A mostly helical surface that mixes nonpolar side chains with both acidic and basic ones poses a double problem: a binder must cover the greasy patches while accommodating the charges beside them. The target here was such a protein, an FrmR family DNA-binding transcriptional regulator from Actinomycetota, possibly a single domain of it. All structures and binding effects described here were computed, not measured.

Target sequence: MSGTTKGDLFLRLRRIEGQIRGISKMVEEDRYCPEILDQVSAATRALERVALAILDDHVSHCVVEAVKLGGEEQEAKLREASTAIARLVRT

The starting design, an 80-residue minibinder: NGNGIISFELALEAIKRFLKLVLKLIEDGEFDKSAIKKIYEIDKDQFDQLIEDNDSEDVDQDIIEELEEILEEFKEIINS

The predicted pose of the binder on its target:
């Protein structure tokens, strides 16, 4: 994982930690449930974007490595990228 | 509905980003034609399955059209 990608992920995850703490506080305060659900939805979307960023970094690595290969090894490396995408979509 | 970690819209984005990167590097001559064909077969099937599984979802048609254009470009390269 690249250093720039890693730093960005740390910042996003810390923000998500704050979102989750905010949700906990809303529950403690007995806030209107649909408002809490909106914040849960926002945190879920934020985590989805983190997963996409991790996947994108992995896929980019696979493609770069595939360039250095040939024949069946190149096919296998590119297939590894396709498989990683499929896993996140279907889990 | 699909129960994946990422939404239908983000899944399409992931496939698009991957295929655009591969396509760019094909222009630079970096890949064997057999590898290009294999990726087309796998990711065309993945795209079609996503569309079928989510046919009732409201999604930006521009990303679907863009993906269809990218896949057609792969097909043309394979058949050239």
């Amino acid at each position: 994982m690249s250093g720039t990608t890693k730093g960005d992920l740390f910042l996003r995850l810390r923000r998500i930690e704050g979102q989750i703490r905010g949700i906990s506080k809303m529950v403690e305060e007995d806030r209107y449930c649909p408002e809490i659900l909106d914040q849960v939805s926002a945190a879920t979307r934020a985590l989805e974007r983190v997963a996409l960023a991790i996947l994108d970094d992995h896929v980019s690595h696979c493609v770069v490595e595939a360039v250095k290969l040939g024949g069946e090894e190149q096919e296998a490396k590119l297939r590894e990228a396709s498989t990683a995408i499929a896993r996140l979509v279907r889990t | 509905n699909g129960n994946g970690i990422i939404s239908f819209e983000l899944a399409l984005e992931a496939i698009k980003r991957f295929l655009k990167l591969v396509l760019k590097l094909i222009e630079d001559g970096e890949f064997d034609k057999s590898a290009i064909k294999k990726i087309y077969e796998i990711d065309k099937d993945q795209f079609d399955q996503l569309i079928e599984d989510n046919d009732s979802e409201d999604v930006d048609q521009d990303i679907i059209e863009e993906l269809e254009e990218i896949l057609e470009e792969f097909k043309e390269i394979i058949n050239s």

The binder faced the target with two helices and their neighbouring loops. Each round made swaps in the current lead, initially the starting design. Target residues are labelled as such; all others belong to the binder.

## Round 1: positions 5, 11 and 31

Arginine went in place of Ile5, valine in place of Ala11 and methionine in place of Phe31. Ile5 had touched target Leu88 and Thr91, Ala11 target Val89, and Phe31 target Ala66, Val67, Gln74 and Leu78. Predicted binding deteriorated sharply. No reliable bound arrangement emerged, so the cause could not be traced.

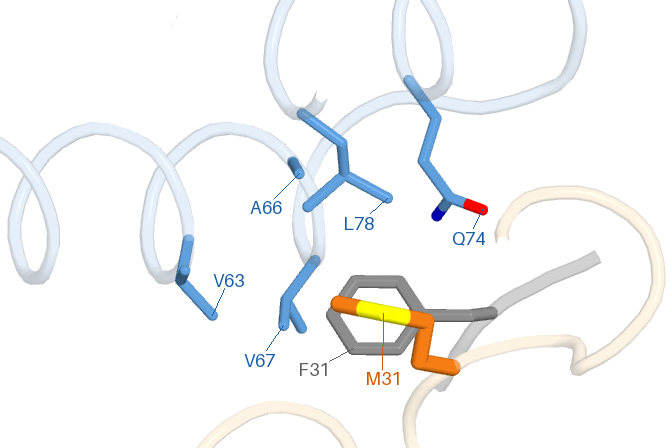
Methionine in place of Phe31 near target Val67, Gln74 and Leu78, with the old side chain gray, the new one orange and target residues blue. Only one of the repeated predictions is pictured each time, with dashes for its possible hydrogen bonds; the text counts only contacts that most of the models share.

## Round 2: positions 4 and 13

Leucine went in place of Gly4, whose backbone hydrogen-bonded to target Val89, and methionine in place of Glu13, which grazed target Leu52. The variant was predicted to be on par with the current lead, which stayed. Leu4 rested on target Val89 and Met13 found no lasting partner. Positions 4 and 5 lost their backbone hydrogen bonds, perhaps offsetting the new packing.

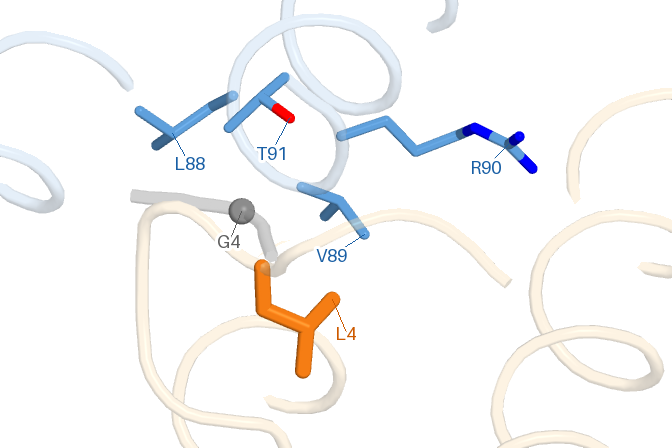
Leucine in place of Gly4, near target Leu88 and Val89.

## Round 3: positions 18 and 31

Arginine went in place of Phe18 and leucine in place of Phe31. Phe18 had nestled among target Val59, Val63, Ala81, Ser82 and Ile85, and Phe31 against target Val67 and its neighbours. With these swaps, modelled binding was far weaker, and the binder could not be placed confidently. Burying a charge in that largely nonpolar pocket was a plausible cause, though not an isolated one.

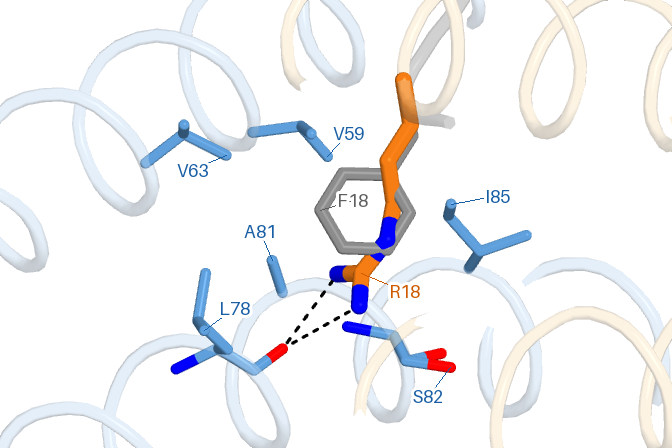
Arginine in place of Phe18, near target Val59, Val63 and Ile85.

## Round 4: positions 31 and 43

Leucine in place of Phe31, on the patch around target Val67, came with threonine in place of Asp43, which hydrogen-bonded to target Ser82. Predicted binding afterwards was weaker. Leu31 kept only target Gln74 and Leu78, while Thr43, perhaps too short, lost the hydrogen bond. Either could have contributed.

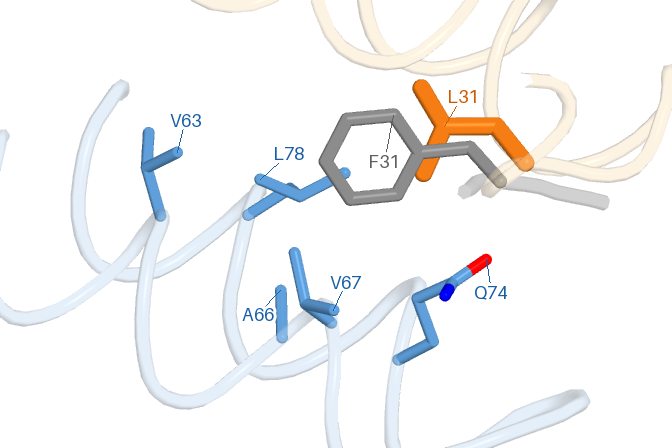
Leucine in place of Phe31, near target Gln74 and Leu78.

## Round 5: positions 21 and 31

Methionine went in place of Leu21, which lay on target Ser60 and Val63, and glutamate in place of Phe31, beside target Val67 and Leu78. Versus the current lead, this was predicted to be the weaker binder. Met21 kept its partners, but Glu31 only brushed target Gln74, suggesting that a carboxylate suited this greasy patch poorly.

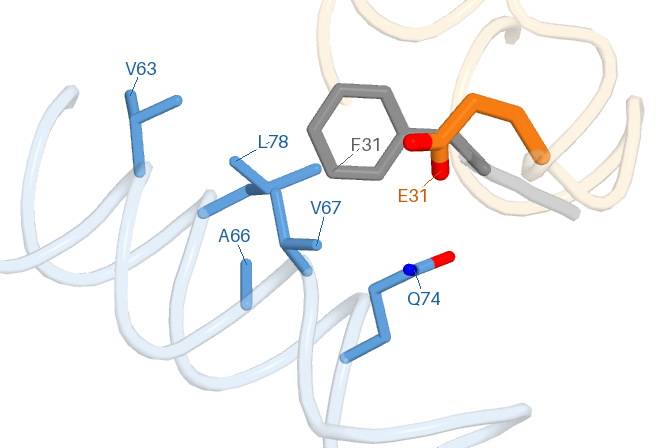
Glutamate in place of Phe31, near target Val67, Gln74 and Leu78.

## Round 6: position 17

Asparagine went in place of Arg17, which had sat close to the like charge of target Arg49. Predicted binding improved, and the variant became the current lead. Asn17 hydrogen-bonded to target Asp56, and Glu13 settled against target Leu52. The neutral amide probably relieved repulsion while adding a polar contact.

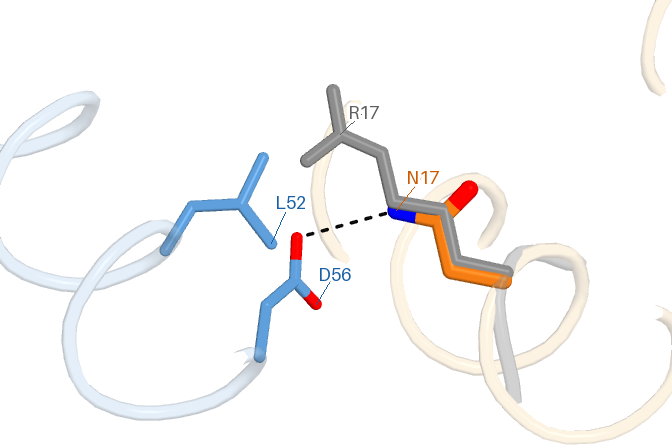
Asparagine in place of Arg17, near target Leu52 and Asp56.

## Round 7: positions 6, 31 and 50

Tryptophan went in place of both Ile6 and Leu50, which touched target Leu88 and Val89 respectively, and tyrosine in place of Phe31, beside target Val67. The variant was expected to bind more loosely. Trp6 added target Ala51 and Leu52, and Trp50 held its contact, but Tyr31 merely skimmed target Gln74. Its hydroxyl may have fitted badly, or the tryptophans may have shifted the binder.

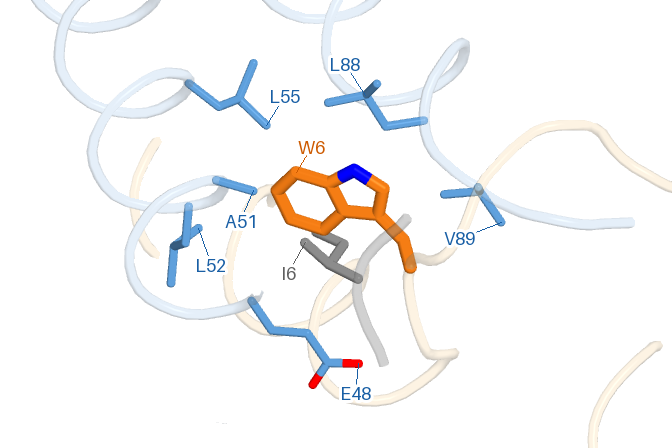
Tryptophan in place of Ile6, near target Ala51, Leu52 and Leu88.

## Round 8: positions 7, 14 and 35

Asparagine went in place of Ser7, glutamate in place of Ala14 and histidine in place of Ala35. Ser7 had grazed target Glu48, Ala14 touched target Ile85, and Ala35 target Gln74 and Glu75. With these in place, computed binding was much weaker. His35 lay on target Gly71 and Glu75. Glu14 approached target Asp56, and Asn17 lost its hydrogen bond there, making repulsion between the acids a likely contributor.

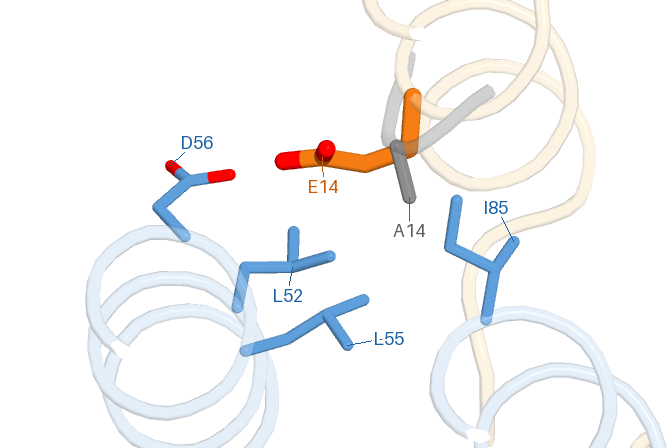
Glutamate in place of Ala14, near target Leu52, Leu55 and Asp56.

## Round 9: positions 7 and 10

Aspartate went in place of Ser7, at the edge of target Glu48, and alanine in place of Leu10, which leaned on that same glutamate. Binding was then predicted to be weaker. Asp7 made no lasting contact, Ala10 touched target Leu52, and the Asn17 hydrogen bond vanished. Both the added acid and the lost bulk may have hurt.

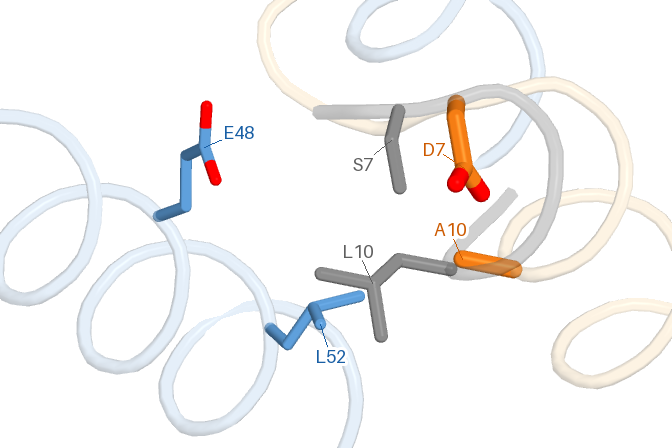
Alanine in place of Leu10 and aspartate in place of Ser7, near target Glu48 and Leu52.

## Round 10: position 18

Valine went in place of Phe18, in the pocket lined by target Val59, Val63 and Ile85. Against the current lead, this was predicted to be a far weaker binder. Val18 reached only target Val59. As the sole swap, it suggested that being nonpolar was insufficient here: the side chain also had to fill the space.

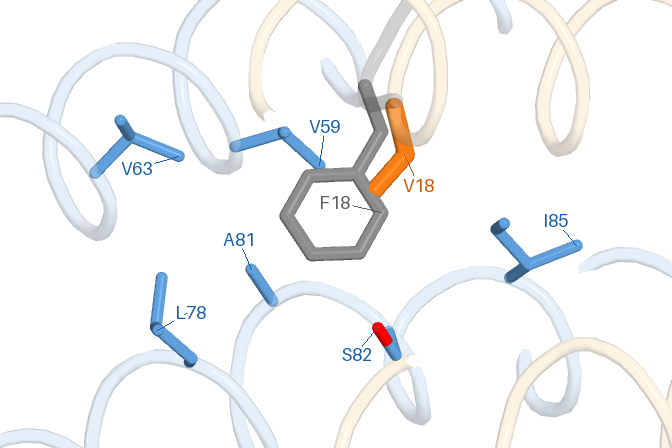
Valine in place of Phe18, near target Val59, Val63 and Ile85.

## Round 11: positions 4, 10 and 42

Alanine went in place of Gly4, proline in place of Leu10 and methionine in place of Ile42. Gly4 had brushed target Val89 and Thr91, Leu10 lay on target Glu48, and Ile42 on target Arg79. Modelled binding deteriorated greatly. Met42 kept its partner, but Ala4 lost touch and Pro10 made only glancing contacts. Proline, lacking a backbone NH, may have disturbed the first helix.

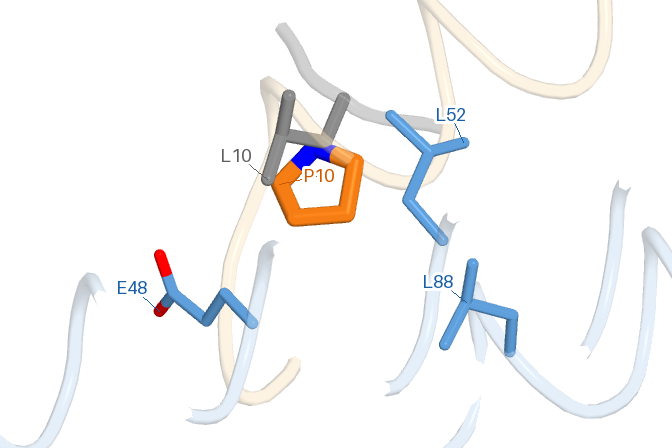
Proline in place of Leu10, near target Glu48, Leu52 and Leu88.

## Round 12: positions 31 and 39

Leucine went in place of both Phe31 and Ile39, each of which touched target Leu78. The variant was predicted to bind far more loosely than the current lead. No dependable complex emerged, leaving no contacts to explain why such conservative swaps fared so poorly.

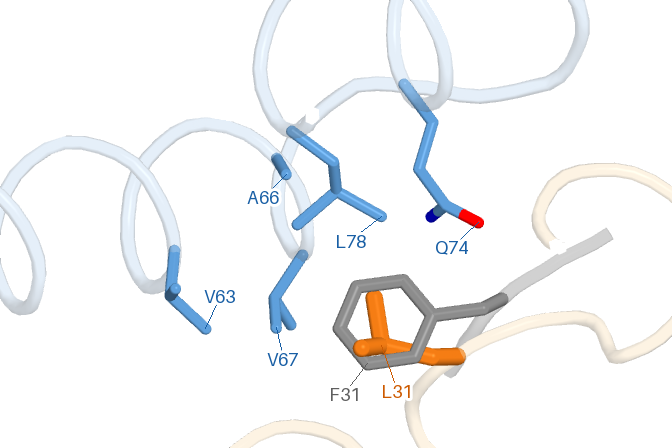
Leucine in place of Phe31, near target Val67 and Leu78.

## Round 13: positions 31, 35 and 43

Leucine went in place of Phe31, serine in place of Ala35 and glutamate in place of Asp43. Both Phe31 and Ala35 had touched target Gln74, and Asp43 hydrogen-bonded to target Ser82. With these in place, predicted binding was stronger, and all three entered the current lead.

Leu31 covered target Ala66, Val67 and Gln74, Ser35 added a hydrogen bond to target Gln74, and Glu43 kept the one to target Ser82. Lys38 and Ile39 also met target Arg79. Since Leu31 had appeared in three poorer variants, its effect probably depended on the accompanying swaps.

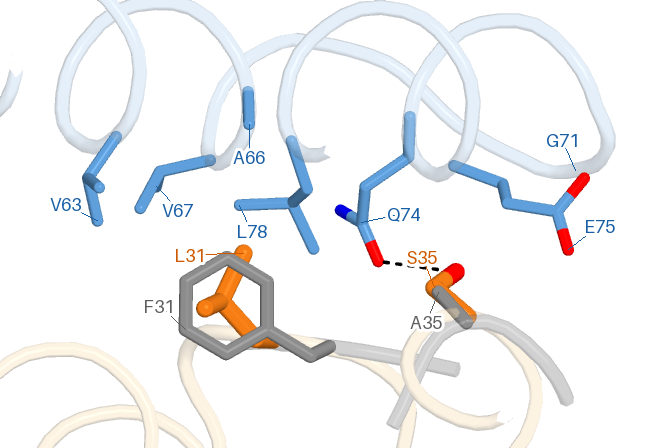
Leucine in place of Phe31 and serine in place of Ala35, near target Val67, Gln74 and Glu75.

## Round 14: positions 10 and 11

Isoleucine went in place of Leu10, which rested on target Glu48, and lysine in place of Ala11, which rested on target Val89. Computed binding afterwards was stronger, and the pair joined the current lead. Ile10 lay against target Leu52, and Ser7 gained a hydrogen bond to target Glu48. Lys11 both touched target Val89 and hydrogen-bonded to its backbone, as a long hydrocarbon stem tipped with an amine can. The better-matched contacts probably helped, though neither swap was tested alone.

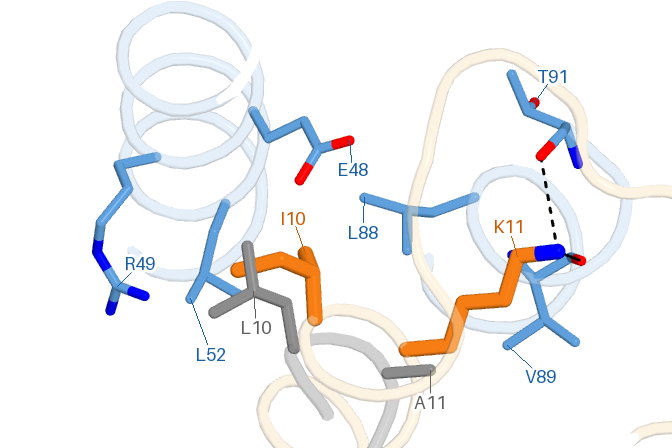
Isoleucine in place of Leu10 and lysine in place of Ala11, near target Glu48, Leu52 and Val89.

## Round 15: positions 13, 30 and 34

Leucine went in place of Glu13, and lysine in place of both Glu30 and Ser34. Glu13 had formed a salt bridge with target Arg49 and touched target Leu52, Glu30 lay on target Val67, and Ser34 had no regular partner. The variant was predicted to be about as good a binder, and the current lead stayed. The packing survived without the salt bridge, suggesting that this ion pair was dispensable.

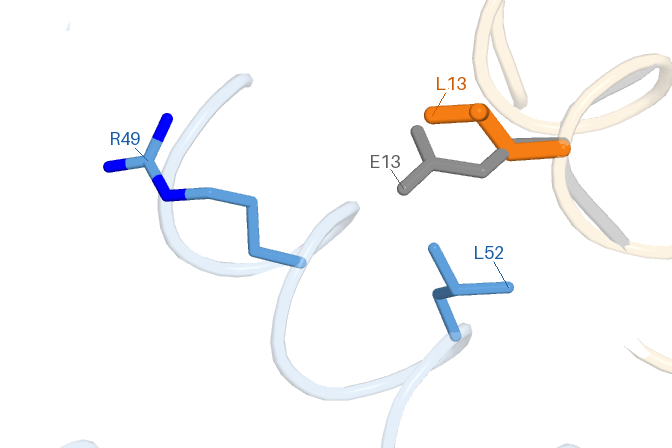
Leucine in place of Glu13, near target Arg49 and Leu52.

## Round 16: position 26

Alanine went in place of Ile26, which had no lasting contact with the target. Predicted binding was essentially unchanged, and the swap was not kept. Ala26 also stayed clear of the target, and gains and losses elsewhere apparently balanced.

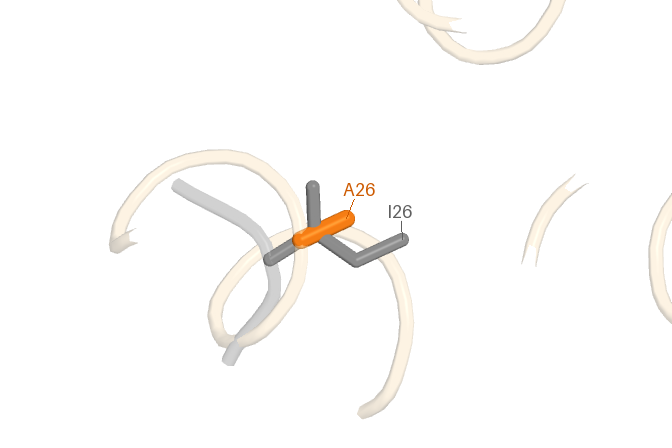
Alanine in place of Ile26, with no target residue close enough to draw.

## Round 17: positions 13 and 50

Arginine went in place of Glu13, the partner of target Arg49 and Leu52, and serine in place of Leu50, which lay on target Val89. The variant was expected to bind more loosely. Arg13 kept only target Leu52, and Ser50 lost contact. Because round 15 had tolerated losing the salt bridge, the missing leucine or the added positive charge seemed likelier causes.

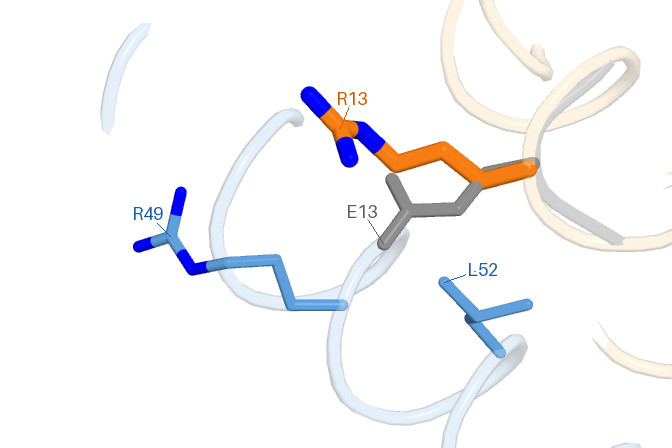
Arginine in place of Glu13, near target Arg49 and Leu52.

## What the target wants

The best design overall came from round 14 and carried Ile10, Lys11, Asn17, Leu31, Ser35 and Glu43. It was predicted to bind far better than the starting design, with a confidently modelled interface.

Final sequence: NGNGIISFEIKLEAIKNFLKLVLKLIEDGELDKSSIKKIYEIEKDQFDQLIEDNDSEDVDQDIIEELEEILEEFKEIINS

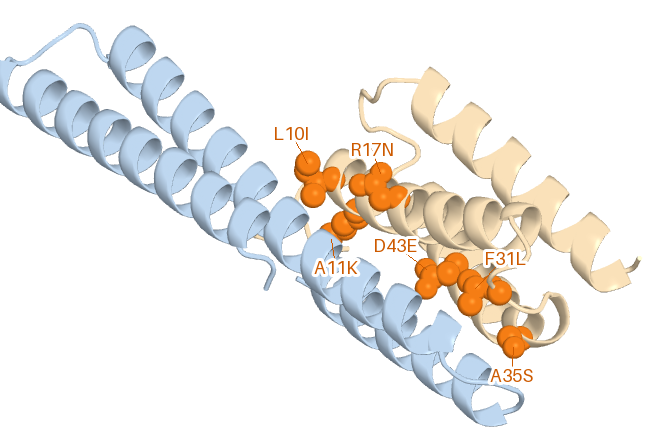
The whole final complex, with the target pale blue, the binder pale orange and side chains that differ from the start as orange spheres.

The predictions favored a large nonpolar side chain at position 18, where phenylalanine filled the pocket around target Val59, Val63 and Ile85. They also favored nonpolar cover from Ile10 on target Leu52, position 31 on target Val67 and Leu50 on target Val89. Around these, they favored hydrogen-bonding partners: Asn17 for target Asp56 and, as parts of combined swaps, Lys11 for the target Val89 backbone, Ser35 for target Gln74 and Glu43 for target Ser82.

They argued against shrinking Phe18 and against arginine at position 17, near target Arg49. Less certainly, because other swaps came along, they disfavored a charge at 18, acids at 7 and 14, proline or alanine at 10, serine at 50, and glutamate or tyrosine at 31.